Engineer: The target is a PE-PGRS family protein from Actinomadura bangladeshensis.

Target sequence: MTAELLCQVLDAAAAAGSEPTGAFLTPVALTPVFTVAERSERRWRPVGRLHDAPQQAREALITYFRHVVPAVESPADADVARFAEAAELLEDETRRNGIAVAGRRFRIVRVERITLMGPDGPEPPRPTDFDAR

Starting minibinder: GINTIYIMIPLPDDDDDDDDDDETYTVTAIVKLLDADGNERTAELTVIITVTNKNGIIDDTVTVTLTFLDQ

The two are predicted to dock like this:
């Protein structure tokens, strides 16, 4: 097993001082979404947007390598070439979901979302619900 | 309480692996809930995710269990 699953719980944090309007006692799995995760130290961190399909996340990573890195991060010319090669590999190997380039590691990840369901639907988002590390 | 838990699961990567096609992941978290009377309760949320890759089709099964700790 070479894929290291890092099941990272992105806790929405307990709301301090807020009382919900109802009981939220039923956990429900929502439709999954997809994104890119980058390895940082010993964690995988989501980068970029959540997408409805894995190919959209793959295309976002390809765009990042081809266009954002050279335009925004201004790496050395050799690294620009490495990112361009990584983008080609992702396009050519349409089932590839992981890649390492210029000392950085990226993966396409499925994001399962488990929410608490009350009688009137899910609890509303809190300000910290979107705080990913 | 908790609103939404996000669990990141890497998509299978077929490149040069001998790994099994099925993987099972277990995630636990402590959550605080309000019951119908407004009392805070503490529970353990257990999420079991089985990911299956059959002929390039990725499917999953998610099982969610709450176990209350403050009986």
């Amino acid at each position: 097993m070479t894929a290291e699953l890092l099941c990272q719980v992105l806790d929405a944090a307990a709301a301090a001082g807020s009382e919900p309007t109802g009981a939220f006692l039923t956990p429900v799995a929502l439709t999954p979404v997809f994104t890119v995760a980058e390895r940082s130290e010993r964690r995988w961190r989501p980068v970029g947007r959540l997408h409805d399909a894995p190919q959209q996340a793959r295309e976002a990573l390809i765009t990042y390598f081809r266009h954002v890195v050279p335009a925004v991060e201004s790496p050395a010319d050799a690294d620009v070439a490495r990112f361009a090669e990584a983008a080609e590999l992702l396009e050519d190997e349409t089932r590839r979901n992981g890649i390492a380039v210029a000392g950085r590691r990226f993966r396409i990840v499925r994001v399962e979302r488990i929410t608490l369901m009350g009688p009137d639907g899910p609890e509303p988002p809190r300000p910290t619900d979107f705080d990913a590390r | 309480g908790i609103n939404t838990i996000y669990i990141m699961i890497p998509l299978p990567d077929d490149d040069d692996d001998d790994d099994d096609d099925d993987e099972t992941y277990t995630v636990t978290a402590i959550v605080k809930l309000l019951d119908a009377d407004g009392n805070e309760r503490t529970a353990e949320l257990t999420v079991i995710i089985t990911v299956t890759n059959k002929n390039g089709i990725i499917d999953d099964t998610v099982t969610v269990t709450l176990t209350f700790l403050d009986q």

Analyst: Every structure and binding effect here is computed rather than measured.

Engineer: What do the binder mutations I2P, N3R, A29K and L34T do?

Analyst: N3 hydrogen-bonds to target T115 and L116, I2 and L34 only graze the target, and A29 has no stable contact. The modelled interface improves, making this the working design. The pose shifts: R3 forms a salt bridge with target E123, P2 rests on target P122, and T34 hydrogen-bonds to target F24 and R126. These contacts may share the credit.

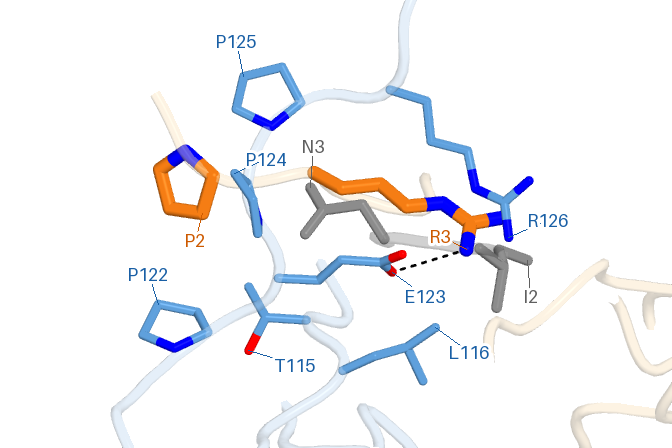
N3R and I2P near target P122, E123 and R126, with old side chains gray, new ones orange and target residues blue. Each close-up shows one of several predicted models, with close polar atoms joined by dashes; the text goes by what most predictions agree on, which may be fewer bonds.

Engineer: What about E40D?

Analyst: Binder E40 forms a salt bridge with target R126. Computed binding goes down, so E40 stays. D40 keeps the charge but loses the contact, probably because it is one carbon too short.

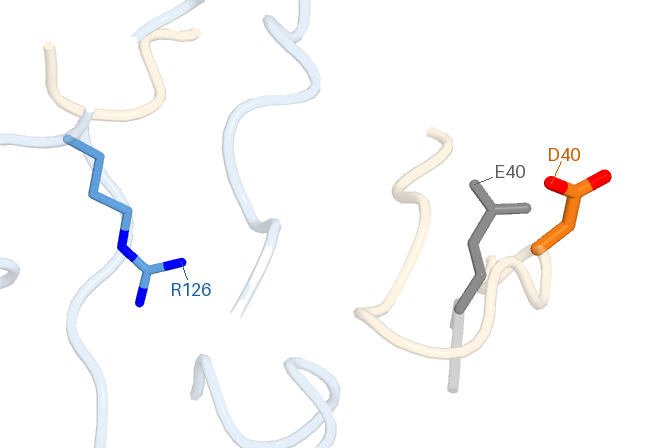
E40D with target R126.

Engineer: And I49V?

Analyst: Binder I49 lies against target R110 and E112. The mutation is expected to help and is carried forward. V49 keeps both contacts, while binder D60 now packs against target R110 and binder V62 against target A29. The smaller side chain may let the neighbouring strand settle closer.

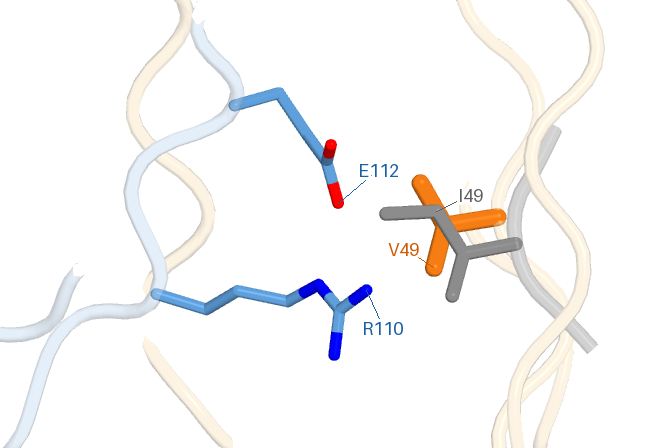
I49V with target R110 and E112.

Engineer: How do R3L, Y6R, P10I and V51Y fare together?

Analyst: R3 pairs with target E123, Y6 covers target V111 and R113, P10 meets target W44 and R107, and V51 brushes target R110. This mutant is predicted to be strongly deleterious and is dropped. The pose moves, with L3, R6 and I10 engaging the target's N-terminal stretch, including a salt bridge from R6 to target D11. These contacts apparently cannot replace the earlier ones.

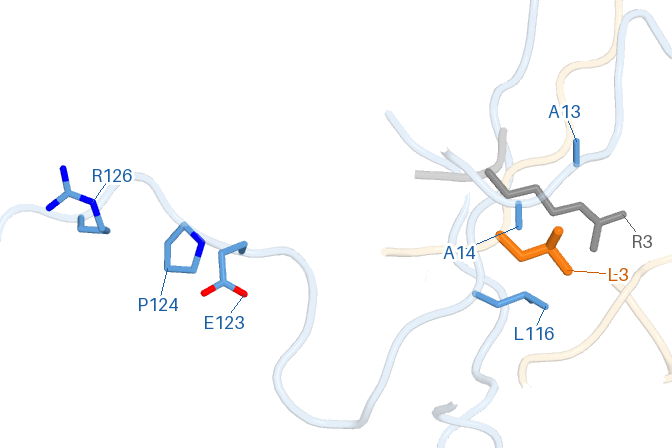
R3L with target A13, A14, L116 and E123.

Engineer: What happens with D17I, T34R and V47P?

Analyst: D17 has no lasting contact, T34 bonds to the backbone of target F24, and V47 sits on target E112 and I114. The modelled interface deteriorates, so none is kept. R34 and P47 retain those contacts, but binder L11 loses its backbone bond to target I108. Proline is a plausible culprit, since it lacks the amide hydrogen used in strand pairing.

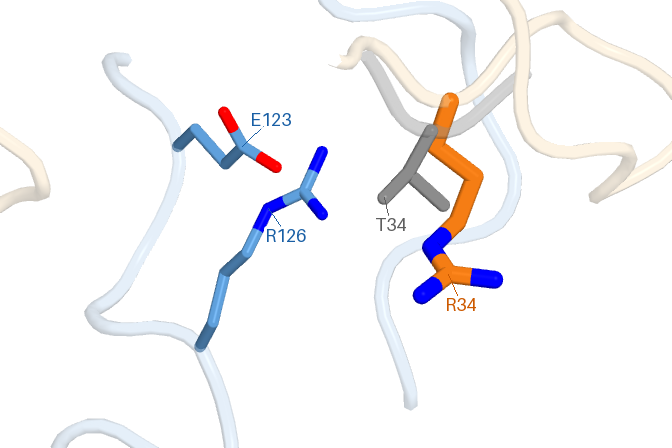
T34R with target E123 and R126.

Engineer: And Y6I, I7V and I9E, in the binder's first strand?

Analyst: Y6 packs against target V111 and R113, while I7 and I9 pair with the backbones of target E112 and R110. Computed binding falls sharply, and the mutant is discarded. No reliable pose emerges. Losing the ring, or placing an acid near target E112, could upset the strand pairing.

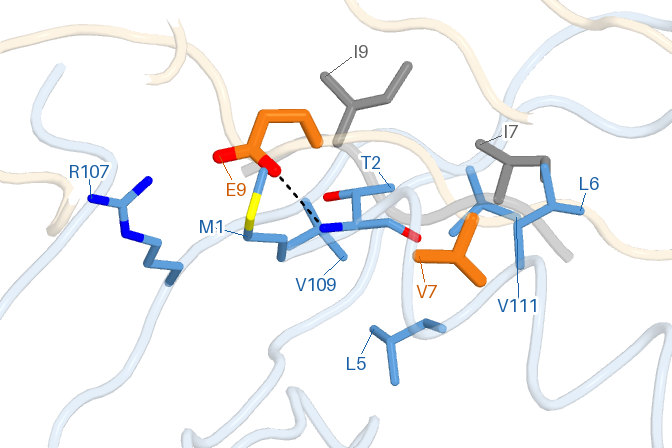
I9E and I7V with target L5, L6, V109 and V111.

Engineer: What of D35S, L45A and L66F?

Analyst: D35 skims target A23, L45 touches target P27 and I114, and L66 touches target L25 and P27. The set is expected to hurt badly and is rejected. The binder's placement is again uncertain. Shrinking one leucine and enlarging another may spoil the fit to this hydrophobic patch.

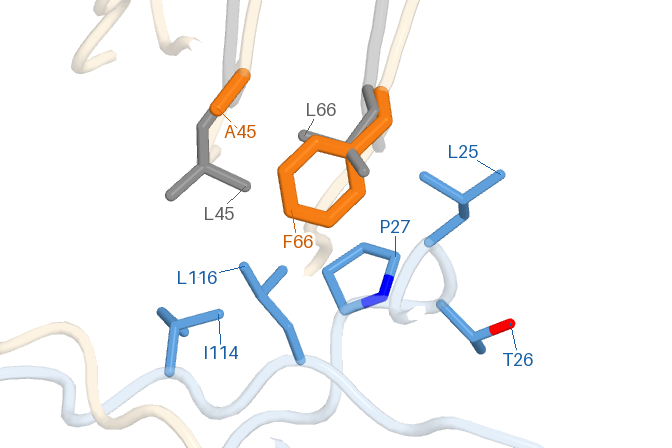
L66F and L45A laid onto the earlier pose, with target L25, P27 and I114.

Engineer: How about T4V, D16G and V51Y?

Analyst: T4 leans on target R113, D16 has no steady partner, and V51 just reaches target R110. The mutant is expected to enhance affinity and becomes the working design. The mutated positions' contacts hardly change, so they don't explain it. Elsewhere, binder L11 gains packing on target F34 and P54, and binder Y25 hydrogen-bonds to target R107.

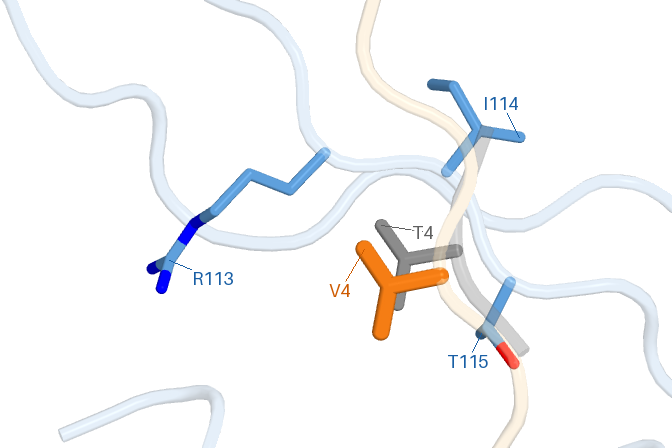
T4V with target R113, I114 and T115.

Engineer: What do A36Q, Y51N and V64Q do?

Analyst: A36 grazes target T21 to A23, Y51 grazes target R110, and V64 packs against target P27 and I114. The modelled interface deteriorates greatly, so the working design stands. Q36 reaches target G22, but N51 loses contact and Q64 lets go of I114. A polar amide probably suits that hydrophobic spot poorly.

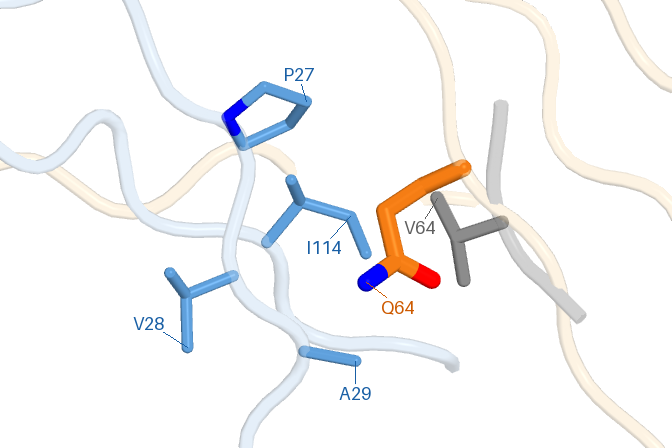
V64Q with target P27, A29 and I114.

Engineer: And T34I alone?

Analyst: Binder T34 now only brushes the target, around G22 and E123. The mutation is predicted to be neutral and is not adopted. I34 is just as peripheral, suggesting the hydroxyl matters little here.

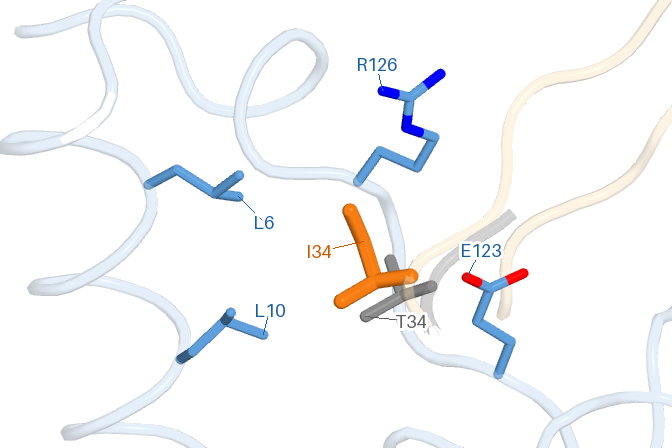
T34I with target E123 and R126.

Engineer: What about L33F, L45F and T65S?

Analyst: L33 contacts target L25 and L116, L45 contacts target I114, and T65 skims target P27. Computed binding goes down steeply, and all three are dropped. F45 spreads onto target P27 and L116, but F33 loses L116, S65 makes no contact, and binder R3 loses a salt bridge to target D129. Two added rings may crowd the patch.

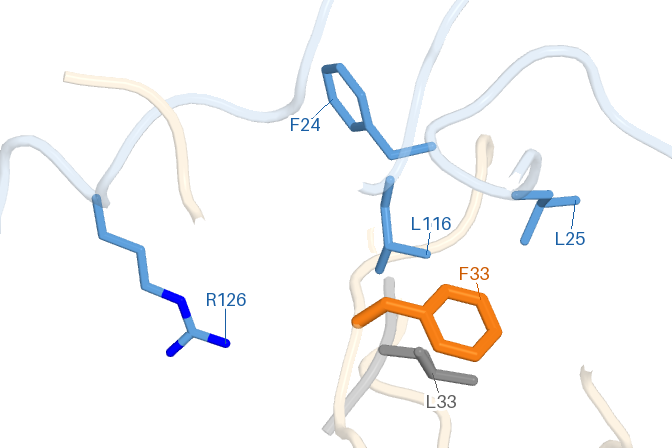
L33F with target F24, L25 and L116.

Engineer: How do P10Q, D17I and A36W compare?

Analyst: P10 rests on target R107, D17 has no regular partner, and A36 lightly meets the loop around target G22. Computed binding is about unchanged, so nothing carries forward. W36 packs against target G22 and A23, while Q10 loosens from R107 and I17 stays free. Gains and losses may cancel.

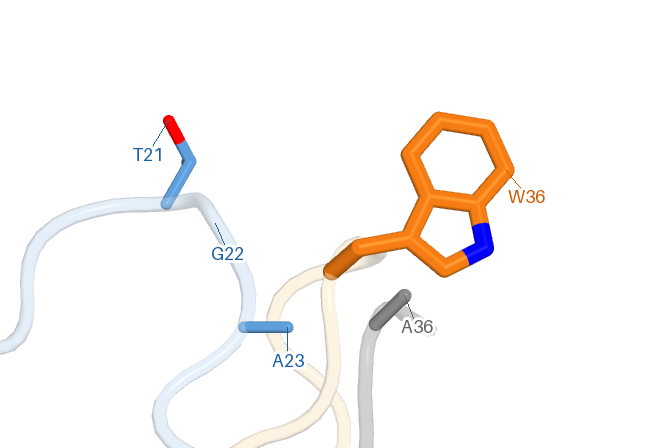
A36W with target T21, G22 and A23.

Engineer: And Y6W, K32R and I58M?

Analyst: Y6 lies on target V111 and R113, K32 makes a backbone hydrogen bond with target R126, and I58 has no stable contact. The modelled interface holds level, and the working design stays. W6 adds target L50, R32 keeps the bond, and M58 remains unengaged. Position 6 seems to accept either aromatic residue.

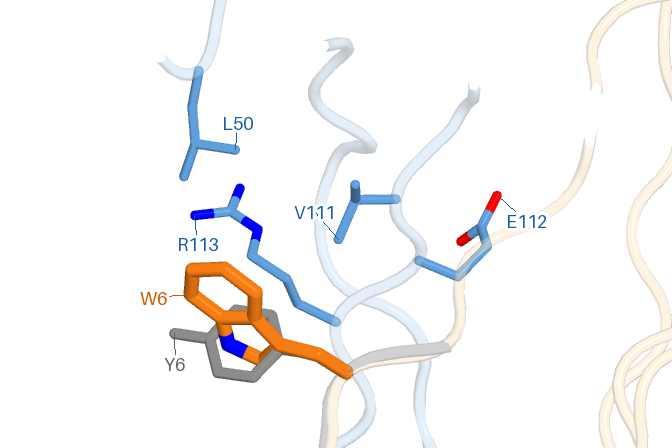
Y6W with target L50, V111 and R113.

Engineer: What happens with L11A, E40K and V62L?

Analyst: L11 nestles among target F34, P54, N97, I108 and V109, E40 pairs with target R126, and V62 touches target E112. The mutant is expected to reduce affinity and is set aside. L62 keeps its contact, but A11 retains only I108 and K40 loses the salt bridge. The emptied pocket and reversed charge are both plausible causes.

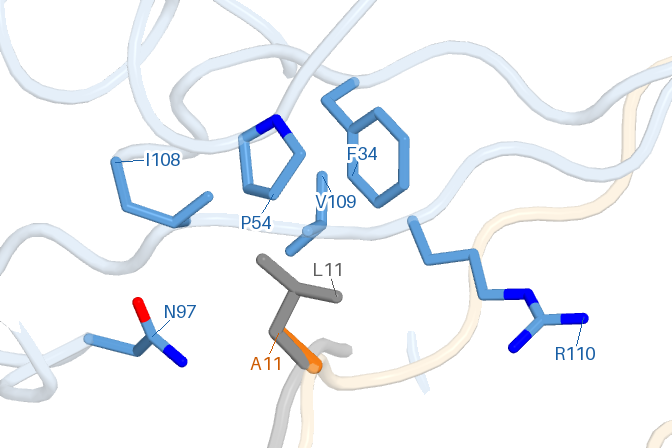
L11A with target F34, P54, N97 and I108.

Engineer: How about V4T, D13E, L33M and D60N?

Analyst: V4 touches target R113, D13 bonds to the backbone of target N97 and G98, L33 touches target L25 and L116, and D60 pairs with target R110. Together they are predicted to be neutral and are not kept. T4 keeps R113 and M33 only L116. E13 switches to a salt bridge with target R107, perhaps offsetting N60's step down to a hydrogen bond.

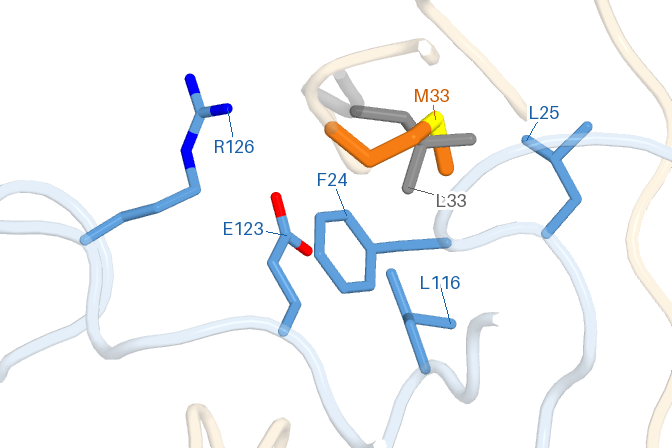
L33M with target L25, L116 and R126.

Engineer: And L11M, L33A and T34R?

Analyst: L11 occupies the pocket by target F34 and I108, L33 meets target L25 and L116, and T34 is peripheral. This mutant is predicted to be beneficial and becomes the working design. M11 keeps all of leucine's contacts, while A33 and R34 only brush the target. Flexible methionine may fit better, but the contacts don't explain the gain.

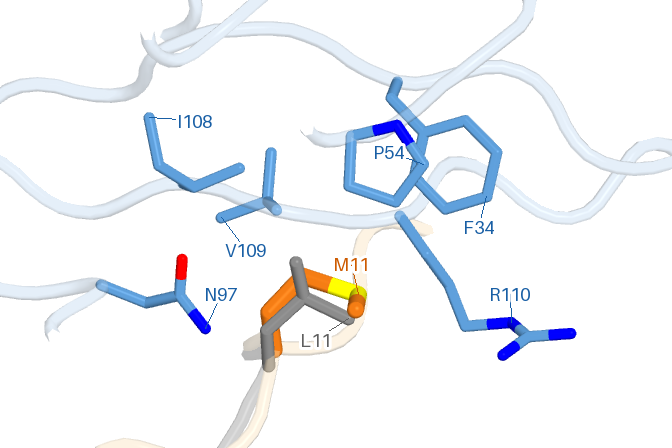
L11M with target F34, P54, I108 and V109.

Engineer: Which design is best overall?

Analyst: That one, with predicted binding far above the start and a confidently modelled interface. It carries I2P, N3R, T4V, L11M, D16G, A29K, L33A, L34R, I49V and V51Y.

Final sequence: GPRVIYIMIPMPDDDGDDDDDDETYTVTKIVKARDADGNERTAELTVIVTYTNKNGIIDDTVTVTLTFLDQ

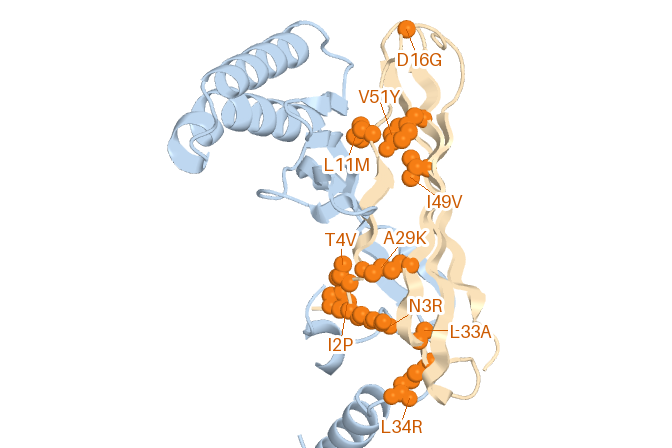
The final complex, with the target pale blue, the binder pale orange and side chains that differ from the start as orange spheres.

Engineer: So what does this target want from a binder?

Analyst: The predictions favor a strand pairing with target I108 to I114, with isoleucines at binder positions 5, 7 and 9, an aromatic at 6, and methionine or leucine at 11 filling the pocket by target F34 and P54. Medium aliphatic residues at binder 45, 64 and 66 cover target L25, P27 and I114, and valine is favored over isoleucine at 49. Binder R3 pairs with target E123 and D129, and binder 40 needs glutamate's reach to target R126.

The predictions argue against aspartate at 40. Less certainly, because these came in groups, they also disfavor lysine at 40, an acid at 9, alanine at 11 or 45, proline at 47, a polar residue at 64, and extra rings at 33, 45 or 66.